Target, V-type ATP synthase subunit E from unclassified Methanoregulaceae (possibly a single domain): MPESFHRDAITRLLTEAKQQIPGGIVRVNQRDKALLERILAEKPEFKAFSTGKDAEIDGGVIVESMDGTLQLDYSYRTFLDMIWESGLKDASDLLFG

Starting design, a 71-residue minibinder: SDLSEEEVIEITKAILKSYDEKDGANYAEEFDVDERAAEIVENGEGDQEDILFLLLIDALLFIQRQRRKRQ

Co-folded model of the target and the binder:
Amino acid sequence: MPESFHRDAITRLLTEAKQQIPGGIVRVNQRDKALLERILAEKPEFKAFSTGKDAEIDGGVIVESMDGTLQLDYSYRTFLDMIWESGLKDASDLLFG
Amino acid sequence: SDLSEEEVIEITKAILKSYDEKDGANYAEEFDVDERAAEIVENGEGDQEDILFLLLIDALLFIQRQRRKRQ
């Protein structure tokens, strides 16, 4: 997966999180931590979000509200589960080959 | 993957329709798949497959957002 595509995917997830909560903690796996930090540093629209401890996910982000009462699960596993539950097995092959 | 833009659009629509049925909703009418795909292609960086993956992610995020509102 090219770096620019991966960056675009994470950015889309953060854009969605921003529409849902005013700010909070963004958690990614260890591999994506540096990428997340670059995105947050480069894009002032995400100034209300900061990084947290690593998440045990294969990809995507977990976003938690400042008071910890809301969690947005934007992990790729969750997206795969949603596709699987739609009954369209071929669609999951599209996402993850 | 060898999926064409048209095939990804149709898969995305089918996913939305499946969730319409599950939730008693109109996600497939409210999320304009053709318009979103055109925007992604126009603004896209990378391969067509990467761009179309973003379409599917956008649709799934939309479904999650709508489900949250209904609960």
């Amino acid at each position: 997966m090219p770096e620019s595509f991966h960056r675009d995917a994470i950015t889309r997830l953060l854009t969605e999180a921003k529409q849902q909560i005013p700010g909070g903690i963004v958690r990614v796996n260890q591999r994506d931590k540096a990428l997340l930090e670059r995105i947050l540093a480069e894009k002032p629209e995400f100034k209300a979000f900061s990084t947290g401890k690593d998440a045990e996910i294969d990809g995507g982000v977990i976003v938690e509200s400042m008071d910890g009462t809301l969690q947005l699960d934007y992990s790729y596993r969750t997206f795969l589960d949603m596709i699987w539950e739609s009954g369209l097995k071929d669609a999951s092959d599209l996402l993850f080959g | 993957s060898d999926l064409s833009e048209e095939e990804v659009i149709e898969i995305t629509k089918a996913i939305l329709k499946s969730y319409d049925e599950k939730d008693g909703a109109n996600y497939a009418e409210e999320f304009d798949v053709d318009e979103r795909a055109a925007e992604i292609v126009e603004n896209g960086e990378g391969d067509q497959e990467d761009i179309l993956f973003l379409l599917l992610i956008d649709a799934l995020l939309f479904i999650q957002r709508q489900r949250r509102k209904r609960q």

The site on the target was largely helical. It included nonpolar side chains (Phe5, Leu13, Phe79, Met82, Ile83, Leu88, Leu94, Leu95) and polar ones (Asp8, Arg12, Glu16, Gln20, Ser86), with Tyr74 on a strand. The binder met it mainly through helices 1 and 3. All structures and binding effects described here were computed, not measured.

Each step mutated the reference, meaning the best binder so far, which was initially the starting design.

## Step 1: D58K, L60F

In binder helix 3, Asp58 formed a salt bridge with target Arg12, and Leu60 rested on target Phe79, Met82 and Ile83. Owing to these mutations, the complex was predicted to weaken sharply. No reliable pose emerged. Lysine probably replaced attraction to Arg12 with repulsion, although its effect was not isolated.

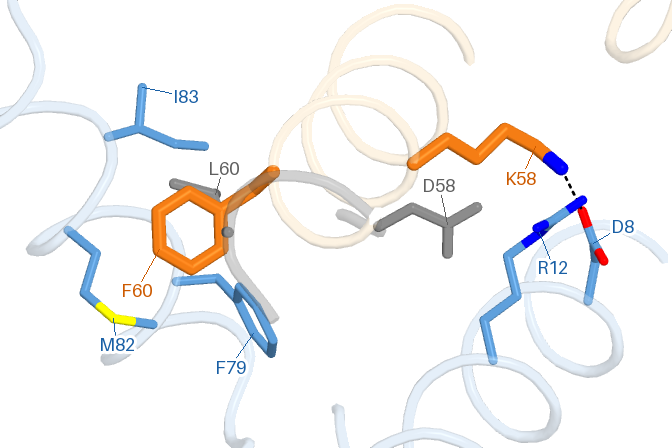
L60F and D58K (old side chains gray, new ones orange) beside target Arg12, Phe79, Met82 and Ile83 (blue). Throughout, dashed lines are the polar contacts of just the one model drawn; the discussion ignores those that don't recur across predictions.

## Step 2: D58Y, R65H

Binder Asp58 paired with target Arg12, while Arg65, further along helix 3, paired with target Glu16 and touched Gln20. With these mutations, predicted affinity fell steeply. The binder could not be placed with confidence, plausibly because neither tyrosine nor mostly neutral histidine could sustain the charge pairing.

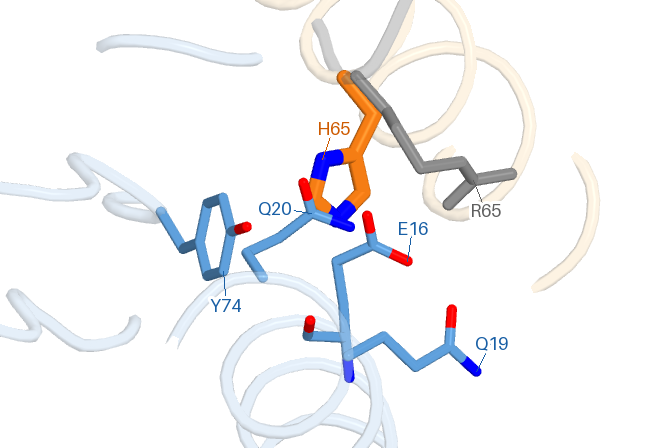
R65H laid onto the reference pose, near target Glu16, Gln19 and Gln20.

## Step 3: I57L, L60F

Binder Ile57 and Leu60 both lay against target Phe79, with Leu60 also meeting Met82 and Ile83. Predicted affinity following the mutations was about maintained, and the reference was kept. Leu57 additionally reached target Ala9 and Leu13, whereas Phe60 lost Ile83. The patch apparently accepted other large hydrophobic residues, pointing to D58K as the main problem in step 1.

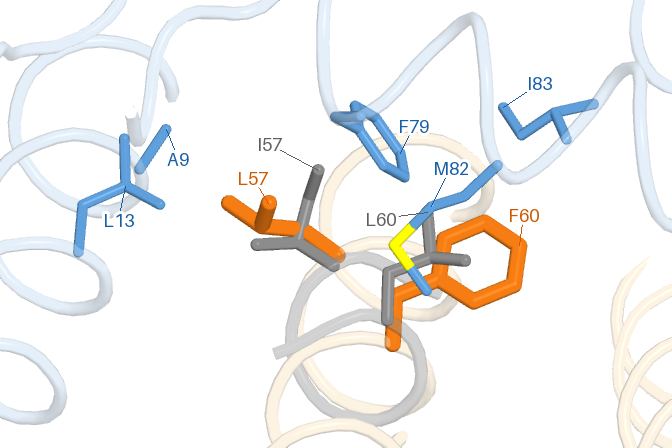
L60F and I57L with target Ala9, Leu13, Phe79, Met82 and Ile83.

## Step 4: D50V, L60D, Q64V

Binder Asp50 touched target Phe5, and Leu60 covered the Phe79 patch. Gln64 hydrogen-bonded to the target's Asp73 backbone and contacted Tyr74 and Met82. When these mutations were applied, modelled binding weakened greatly, leaving no dependable pose. Burying aspartate among nonpolar side chains was a likely cost.

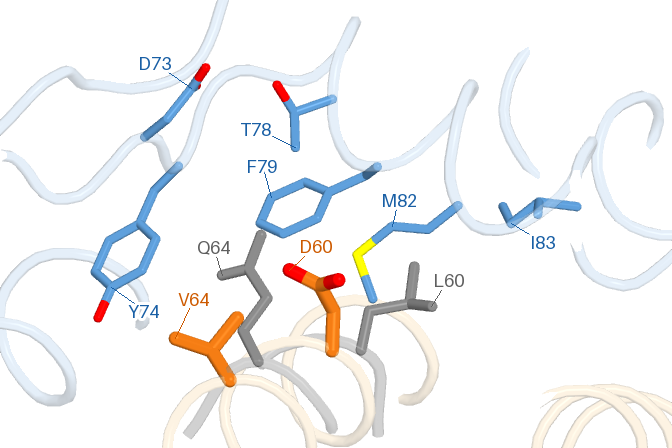
L60D and Q64V laid onto the reference pose, near target Tyr74, Phe79, Met82 and Ile83.

## Step 5: S18A, L56K, R65W

Ser18 in binder helix 1 hydrogen-bonded to the target's Ser86 backbone, Leu56 met target Ile83 and Leu95, and Arg65 paired with target Glu16. The predicted effect on binding was strongly detrimental. No convincing complex formed. The lost hydroxyl, the lost salt bridge and a lysine facing hydrophobic residues could each have contributed.

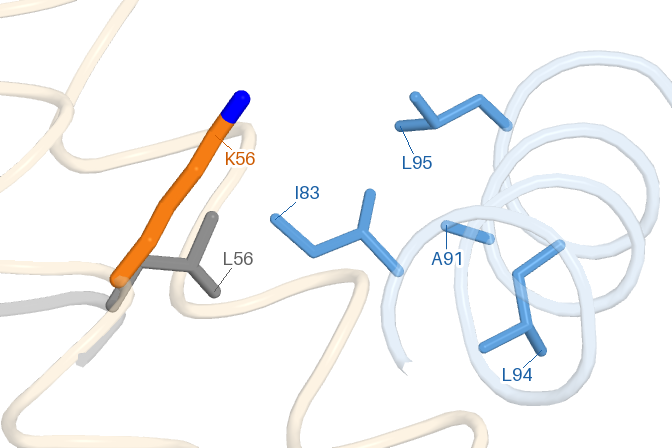
L56K with target Ile83, Ala91, Leu94 and Leu95.

## Step 6: Y19H, L56A, L60A, Q64R

Binder Tyr19 hydrogen-bonded to the target's Met82 backbone. Leu56 and Leu60 shared target Ile83, and Gln64 lay on target Tyr74 and Met82. Predicted affinity after these mutations stood below that of the reference. The pose shifted: His19 kept only target Ser86, Ala56 grazed Ile83, and Ala60 and Arg64 met Phe79. The alanines probably left the hydrophobic surface underfilled.

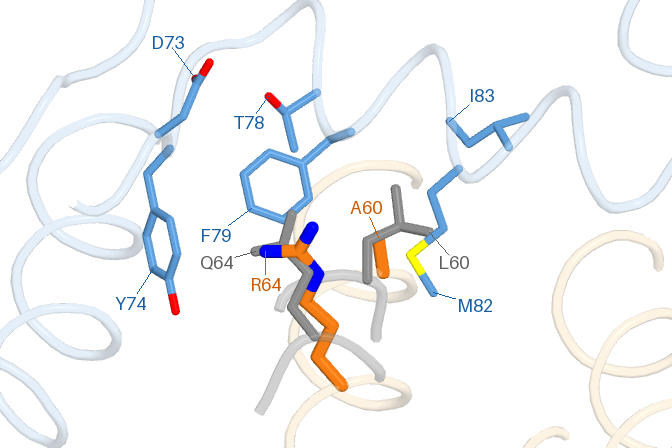
Q64R and L60A with target Tyr74, Phe79, Met82 and Ile83.

## Step 7: S4T, I15V, E45Q, Q64M

Binder loop residues Ser4 and Glu45 had no steady contacts. Ile15 touched target Ile83, Ser86 and Leu88, and Gln64 bonded to the target's Asp73 backbone. Owing to these mutations, the modelled complex strengthened, and this variant became the reference. Met64 gave up that hydrogen bond but lay across target Tyr74, Phe79 and Met82. Val15 retained Leu88, Gln45 brushed target Pro2 and Phe5, and Thr4 stayed free. Flexible, nonpolar methionine may have suited the aromatic patch, though no mutation was tested alone.

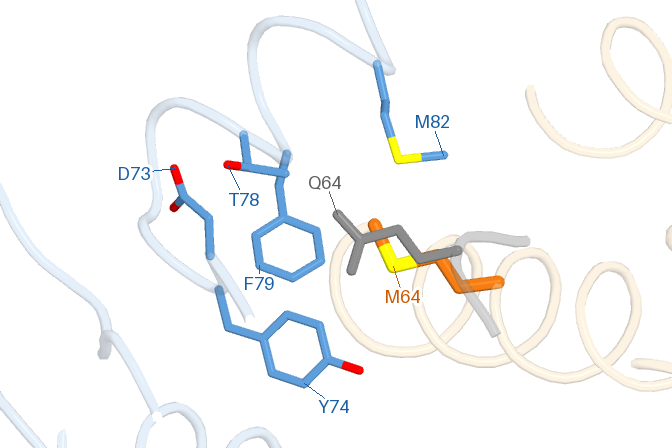
Q64M with target Asp73, Tyr74, Phe79 and Met82.

## Step 8: R36P, L54P

Arg36 in binder helix 2 sat near the like-charged target Arg12, and Leu54 in helix 3 covered target Phe5, Asp8 and Ala9. With the two prolines, predicted affinity decreased. Pro36 made no lasting contact, and Pro54 kept only Phe5. Helix distortion and reduced packing probably outweighed any relief of repulsion.

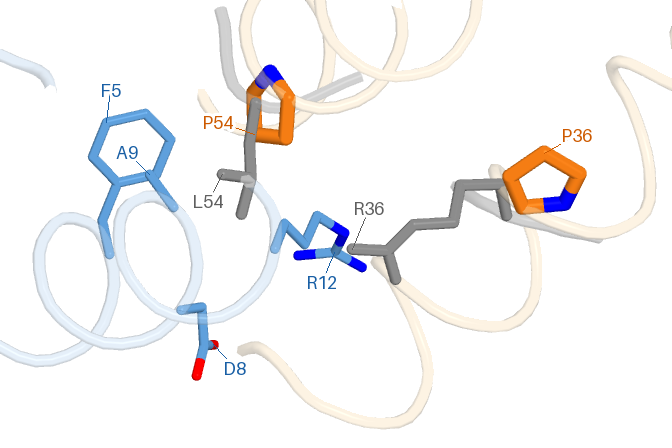
L54P and R36P with target Phe5, Asp8, Ala9 and Arg12.

## Step 9: V15A, R36I, G46P, R65S

Binder Val15 touched target Leu88, Arg36 neighboured target Arg12, and loop residue Gly46 grazed target Pro2 and Phe5. Arg65 paired with target Glu16 and hydrogen-bonded to Gln19. Predicted affinity following these mutations dropped far below the reference. No trustworthy pose was found. Losing the Glu16 salt bridge or stiffening the loop could have been responsible.

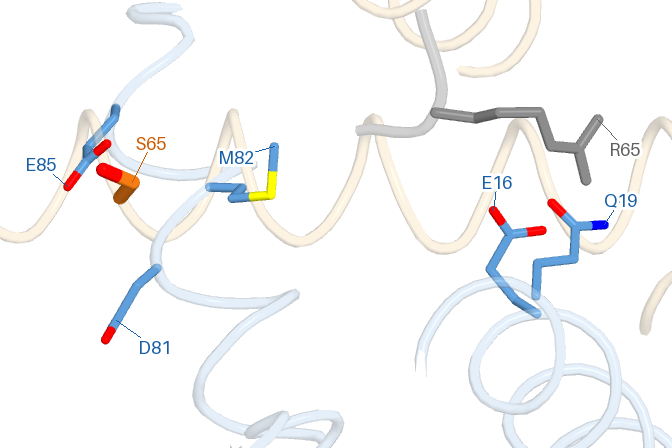
R65S laid onto the reference pose, near target Glu16 and Gln19.

## Step 10: R36T, G46S

Binder Arg36 lay near target Arg12, and Gly46 skimmed target Pro2 and Phe5. When both mutations were applied, modelled binding weakened markedly. Neither new residue held a contact, and the pose moved, separating binder Tyr19 from target Met82 and binder Ile40 from target Phe5. The small local changes did not explain so large a loss.

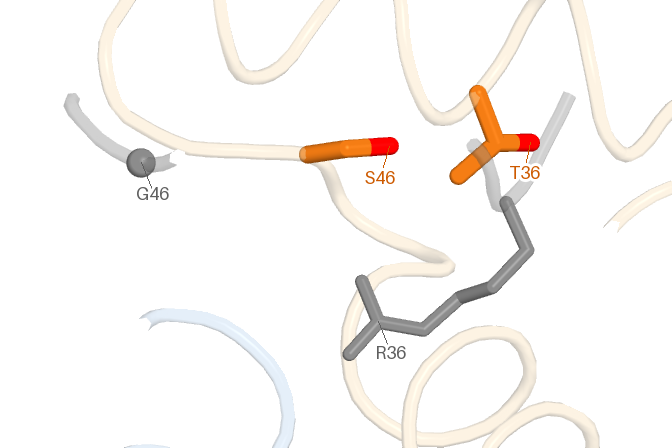
R36T and G46S, with the old binder laid onto the new pose and no target residue close enough to draw.

## Step 11: S18V, R36K, G46D, L52Y

Binder Ser18 bonded to the target's Ser86 backbone, and Leu52 touched target Leu94. Arg36 and Gly46 lay near target Arg12 and Phe5, respectively. The computed effect on binding was highly unfavorable. Tyr52 kept Leu94, while Lys36 and Asp46 held no contacts. Val18 still touched Ser86 but could not hydrogen-bond, and binder Lys22 lost its bond to the target's Glu85 backbone, suggesting a loosened helix 1.

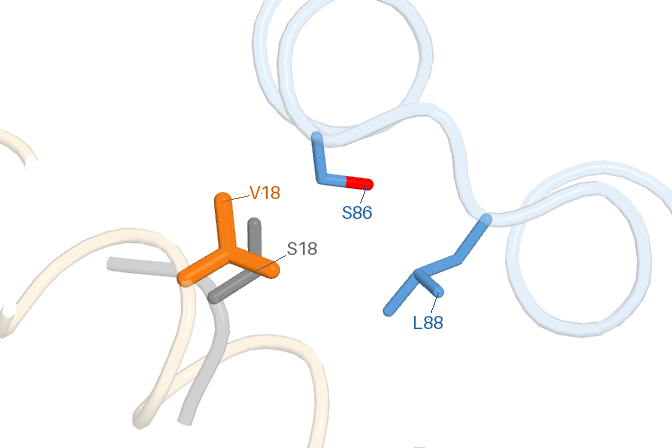
S18V with target Ser86 and Leu88.

## Step 12: N43F, Q45E, F53D, R68Q

Binder Asn43 grazed target Ser4 and Asp8, and Gln45 grazed target Pro2 and Phe5. Phe53 lay on target Met1 and Tyr76, while Arg68 paired with target Glu16. Predicted affinity after the mutations stood below that of the reference. Phe43 made no steady contact, Glu45 paired with target Arg7, Asp53 touched Phe5, and Gln68 hydrogen-bonded to target Gln20. These polar gains apparently did not repay the lost aromatic packing and Glu16 pairing.

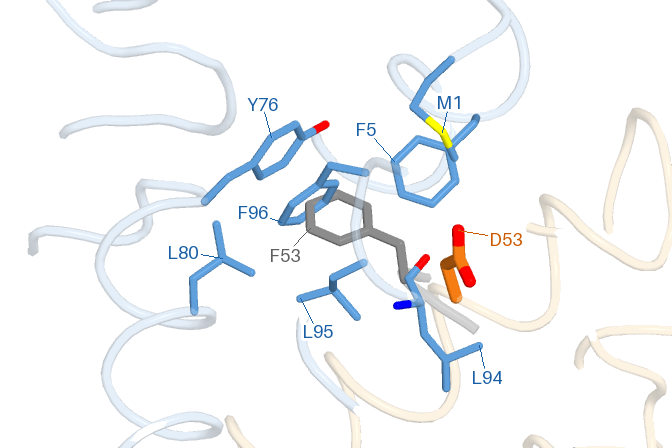
F53D with target Met1, Phe5, Tyr76, Leu80 and Leu95.

## Step 13: E7Q, K13R

Glu7 and Lys13 in binder helix 1 had no steady contact with the target. With these mutations, the complex was predicted to hold about as before, and the reference was kept. The replacements also stayed clear, as expected of mild changes outside the interface.

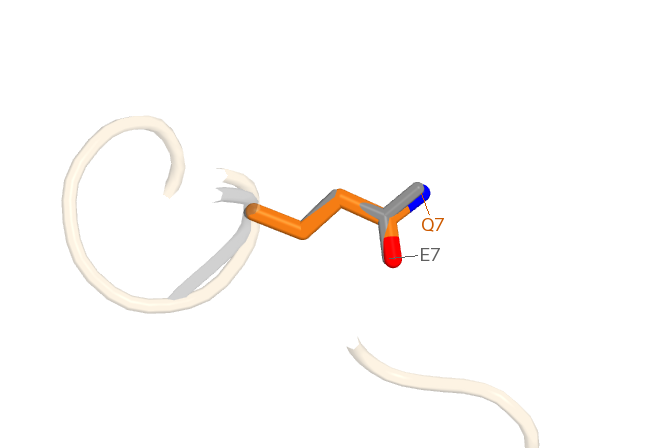
E7Q, with no target residue close enough to draw.

## Step 14: T12V, I63V

Neither Thr12 in binder helix 1 nor Ile63 in helix 3 steadily touched the reference's target. With both changed to valine, predicted affinity increased, giving a new reference. Val12 remained out of contact, and Val63 only brushed target Met82. The contacts did not account for the gain, which may have arisen within the binder.

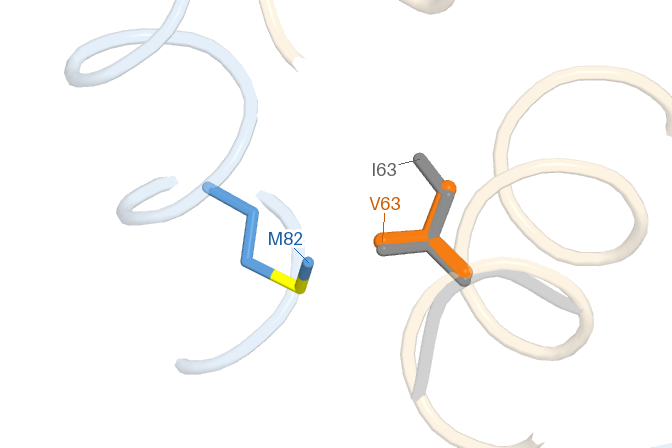
I63V with target Met82.

## Step 15: S18M, Y19F, F53M, R67K

Binder Ser18 and Tyr19 hydrogen-bonded to the target backbone at Ser86 and Met82. Phe53 contacted target Met1, Tyr76 and Leu95, and Arg67 grazed Met82. Predicted affinity following these mutations fell far short of the reference. Met18 and Phe19 kept their packing but lost the hydrogen bonds, Met53 met target Met1 and Leu80, and Lys67 lost contact. The missing hydroxyls were a plausible cause, as was the missing ring at position 53.

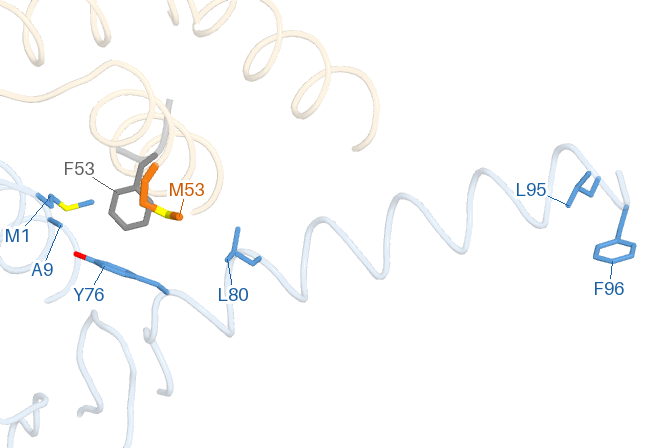
F53M with target Met1, Tyr76, Leu80 and Leu95.

## Step 16: G44S, L60V

Binder loop residue Gly44 skimmed target Phe5, and Leu60 spanned target Phe79, Met82 and Ile83. When the mutations were applied, modelled binding weakened substantially. Ser44 settled against Phe5, Val60 lost Ile83, and binder Leu61 and Met64 lost target Tyr74 and Phe79, respectively. Phe60 had lost Ile83 without a net penalty in step 3, so valine's smaller size or the altered loop was the likelier cause.

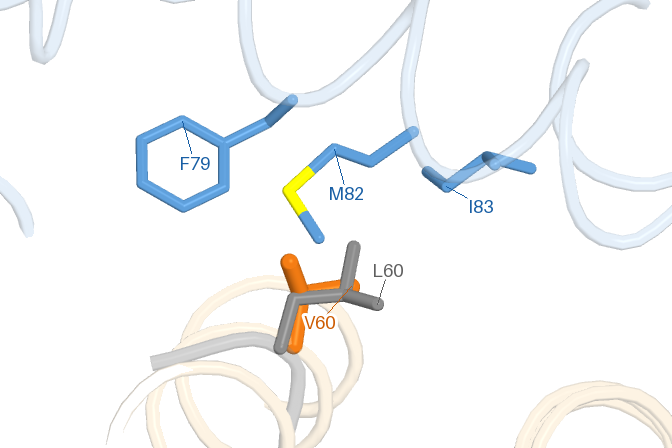
L60V with target Phe79, Met82 and Ile83.

## Step 17: R36T, G46S, K69A

Binder Arg36 sat near target Arg12, Gly46 grazed target Pro2 and Phe5, and Lys69 in helix 3 had no steady partner. The predicted effect on binding was favorable, and the variant became the reference. None of the new residues held a contact, but binder Ile40 moved onto Arg12, Gln45 bonded to the target's Ser4 backbone, and Phe53 gained Phe5. Relief of repulsion could not be the whole explanation, since R36T and G46S had fared badly in step 10. The difference presumably involved K69A, the valines from step 14, or both.

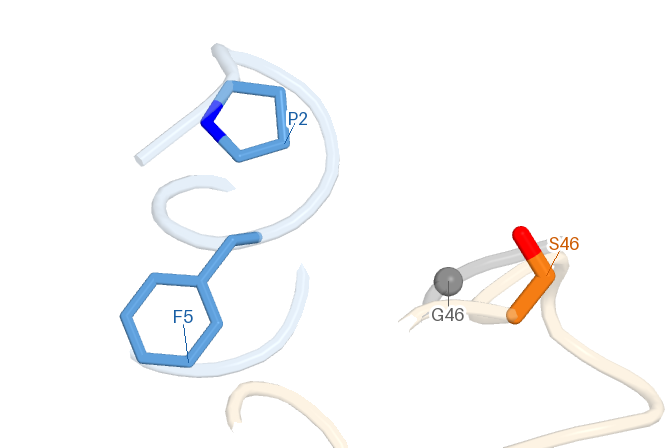
G46S with target Pro2 and Phe5.

## Step 18: N43L, L61Q, R65F, R68F

Binder Asn43 grazed target Asp8 and Arg12, and Leu61 sat among target Leu13, Glu16, Tyr74 and Phe79. Arg65 and Arg68 both paired with Glu16. Predicted affinity after the mutations stood far below that of the reference. No credible pose remained, probably because a polar residue faced the hydrophobic patch while Glu16 lost its partners.

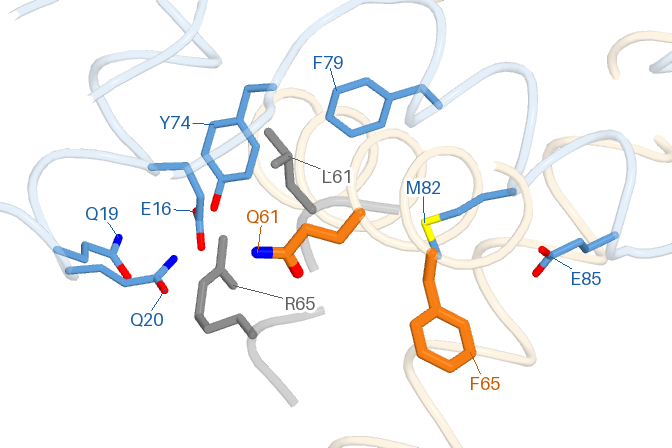
L61Q and R65F laid onto the reference pose, near target Glu16, Gln20, Tyr74 and Phe79.

## Step 19: S18I, D50E, R65K

Binder Ser18 bonded to the target's Ser86 backbone, Asp50 touched target Phe5, and Arg65 paired with target Glu16. Owing to these mutations, the complex was predicted to weaken severely. Its pose was uncertain even though the charges were preserved. Loss of the serine hydroxyl or altered side-chain reach may have mattered.

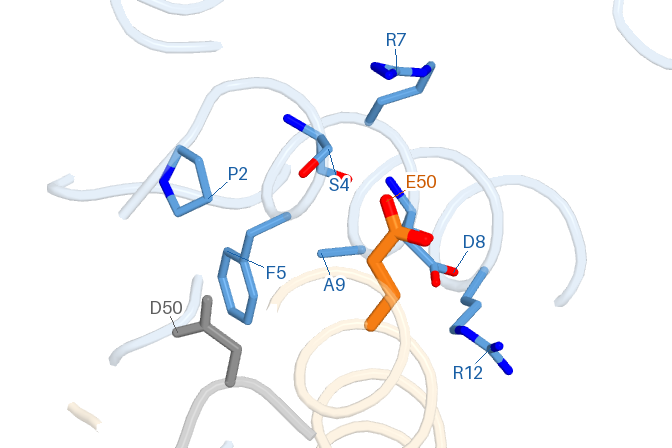
D50E laid onto the reference pose, near target Ser4, Phe5 and Asp8.

## Final design

The best design, from step 17, carried S4T, T12V, I15V, R36T, E45Q, G46S, I63V, Q64M and K69A. It had a confidently modelled interface and was predicted to bind far better than the starting design.

Final sequence: SDLTEEEVIEIVKAVLKSYDEKDGANYAEEFDVDETAAEIVENGQSDQEDILFLLLIDALLFVMRQRRARQ

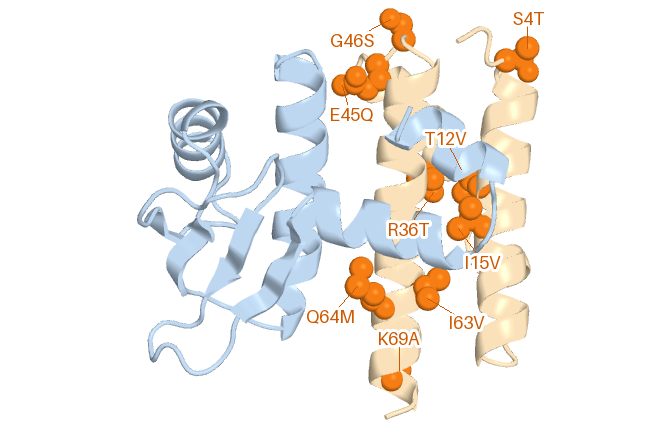
The final complex, with the target pale blue, the binder pale orange and side chains differing from the start as orange spheres.

The predictions favored a broad hydrophobic face on binder helix 3. Leu52, Phe53, Leu54, Leu56, Ile57, Leu60, Leu61 and Met64 covered the target surface spanning Phe5, Leu13, Tyr74, Phe79, Met82, Ile83 and Leu95. Leucine at 57 and phenylalanine at 60 were tolerated together, whereas variants putting small, charged or proline residues into this face all fared worse.

Around that core, the predictions favored an acid at binder position 58 for target Arg12, and arginines at 65 and 68 for target Glu16. On helix 1, they favored hydroxyl-bearing Ser18 and Tyr19, which with Lys22 bonded to the target backbone at Ser86, Met82 and Glu85. Every variant replacing binder Ser18, Asp58 or Arg65 was predicted to bind far worse, although always alongside other mutations. These residues appeared best left intact, while peripheral changes such as R36T and G46S needed to be judged in the context of the whole sequence.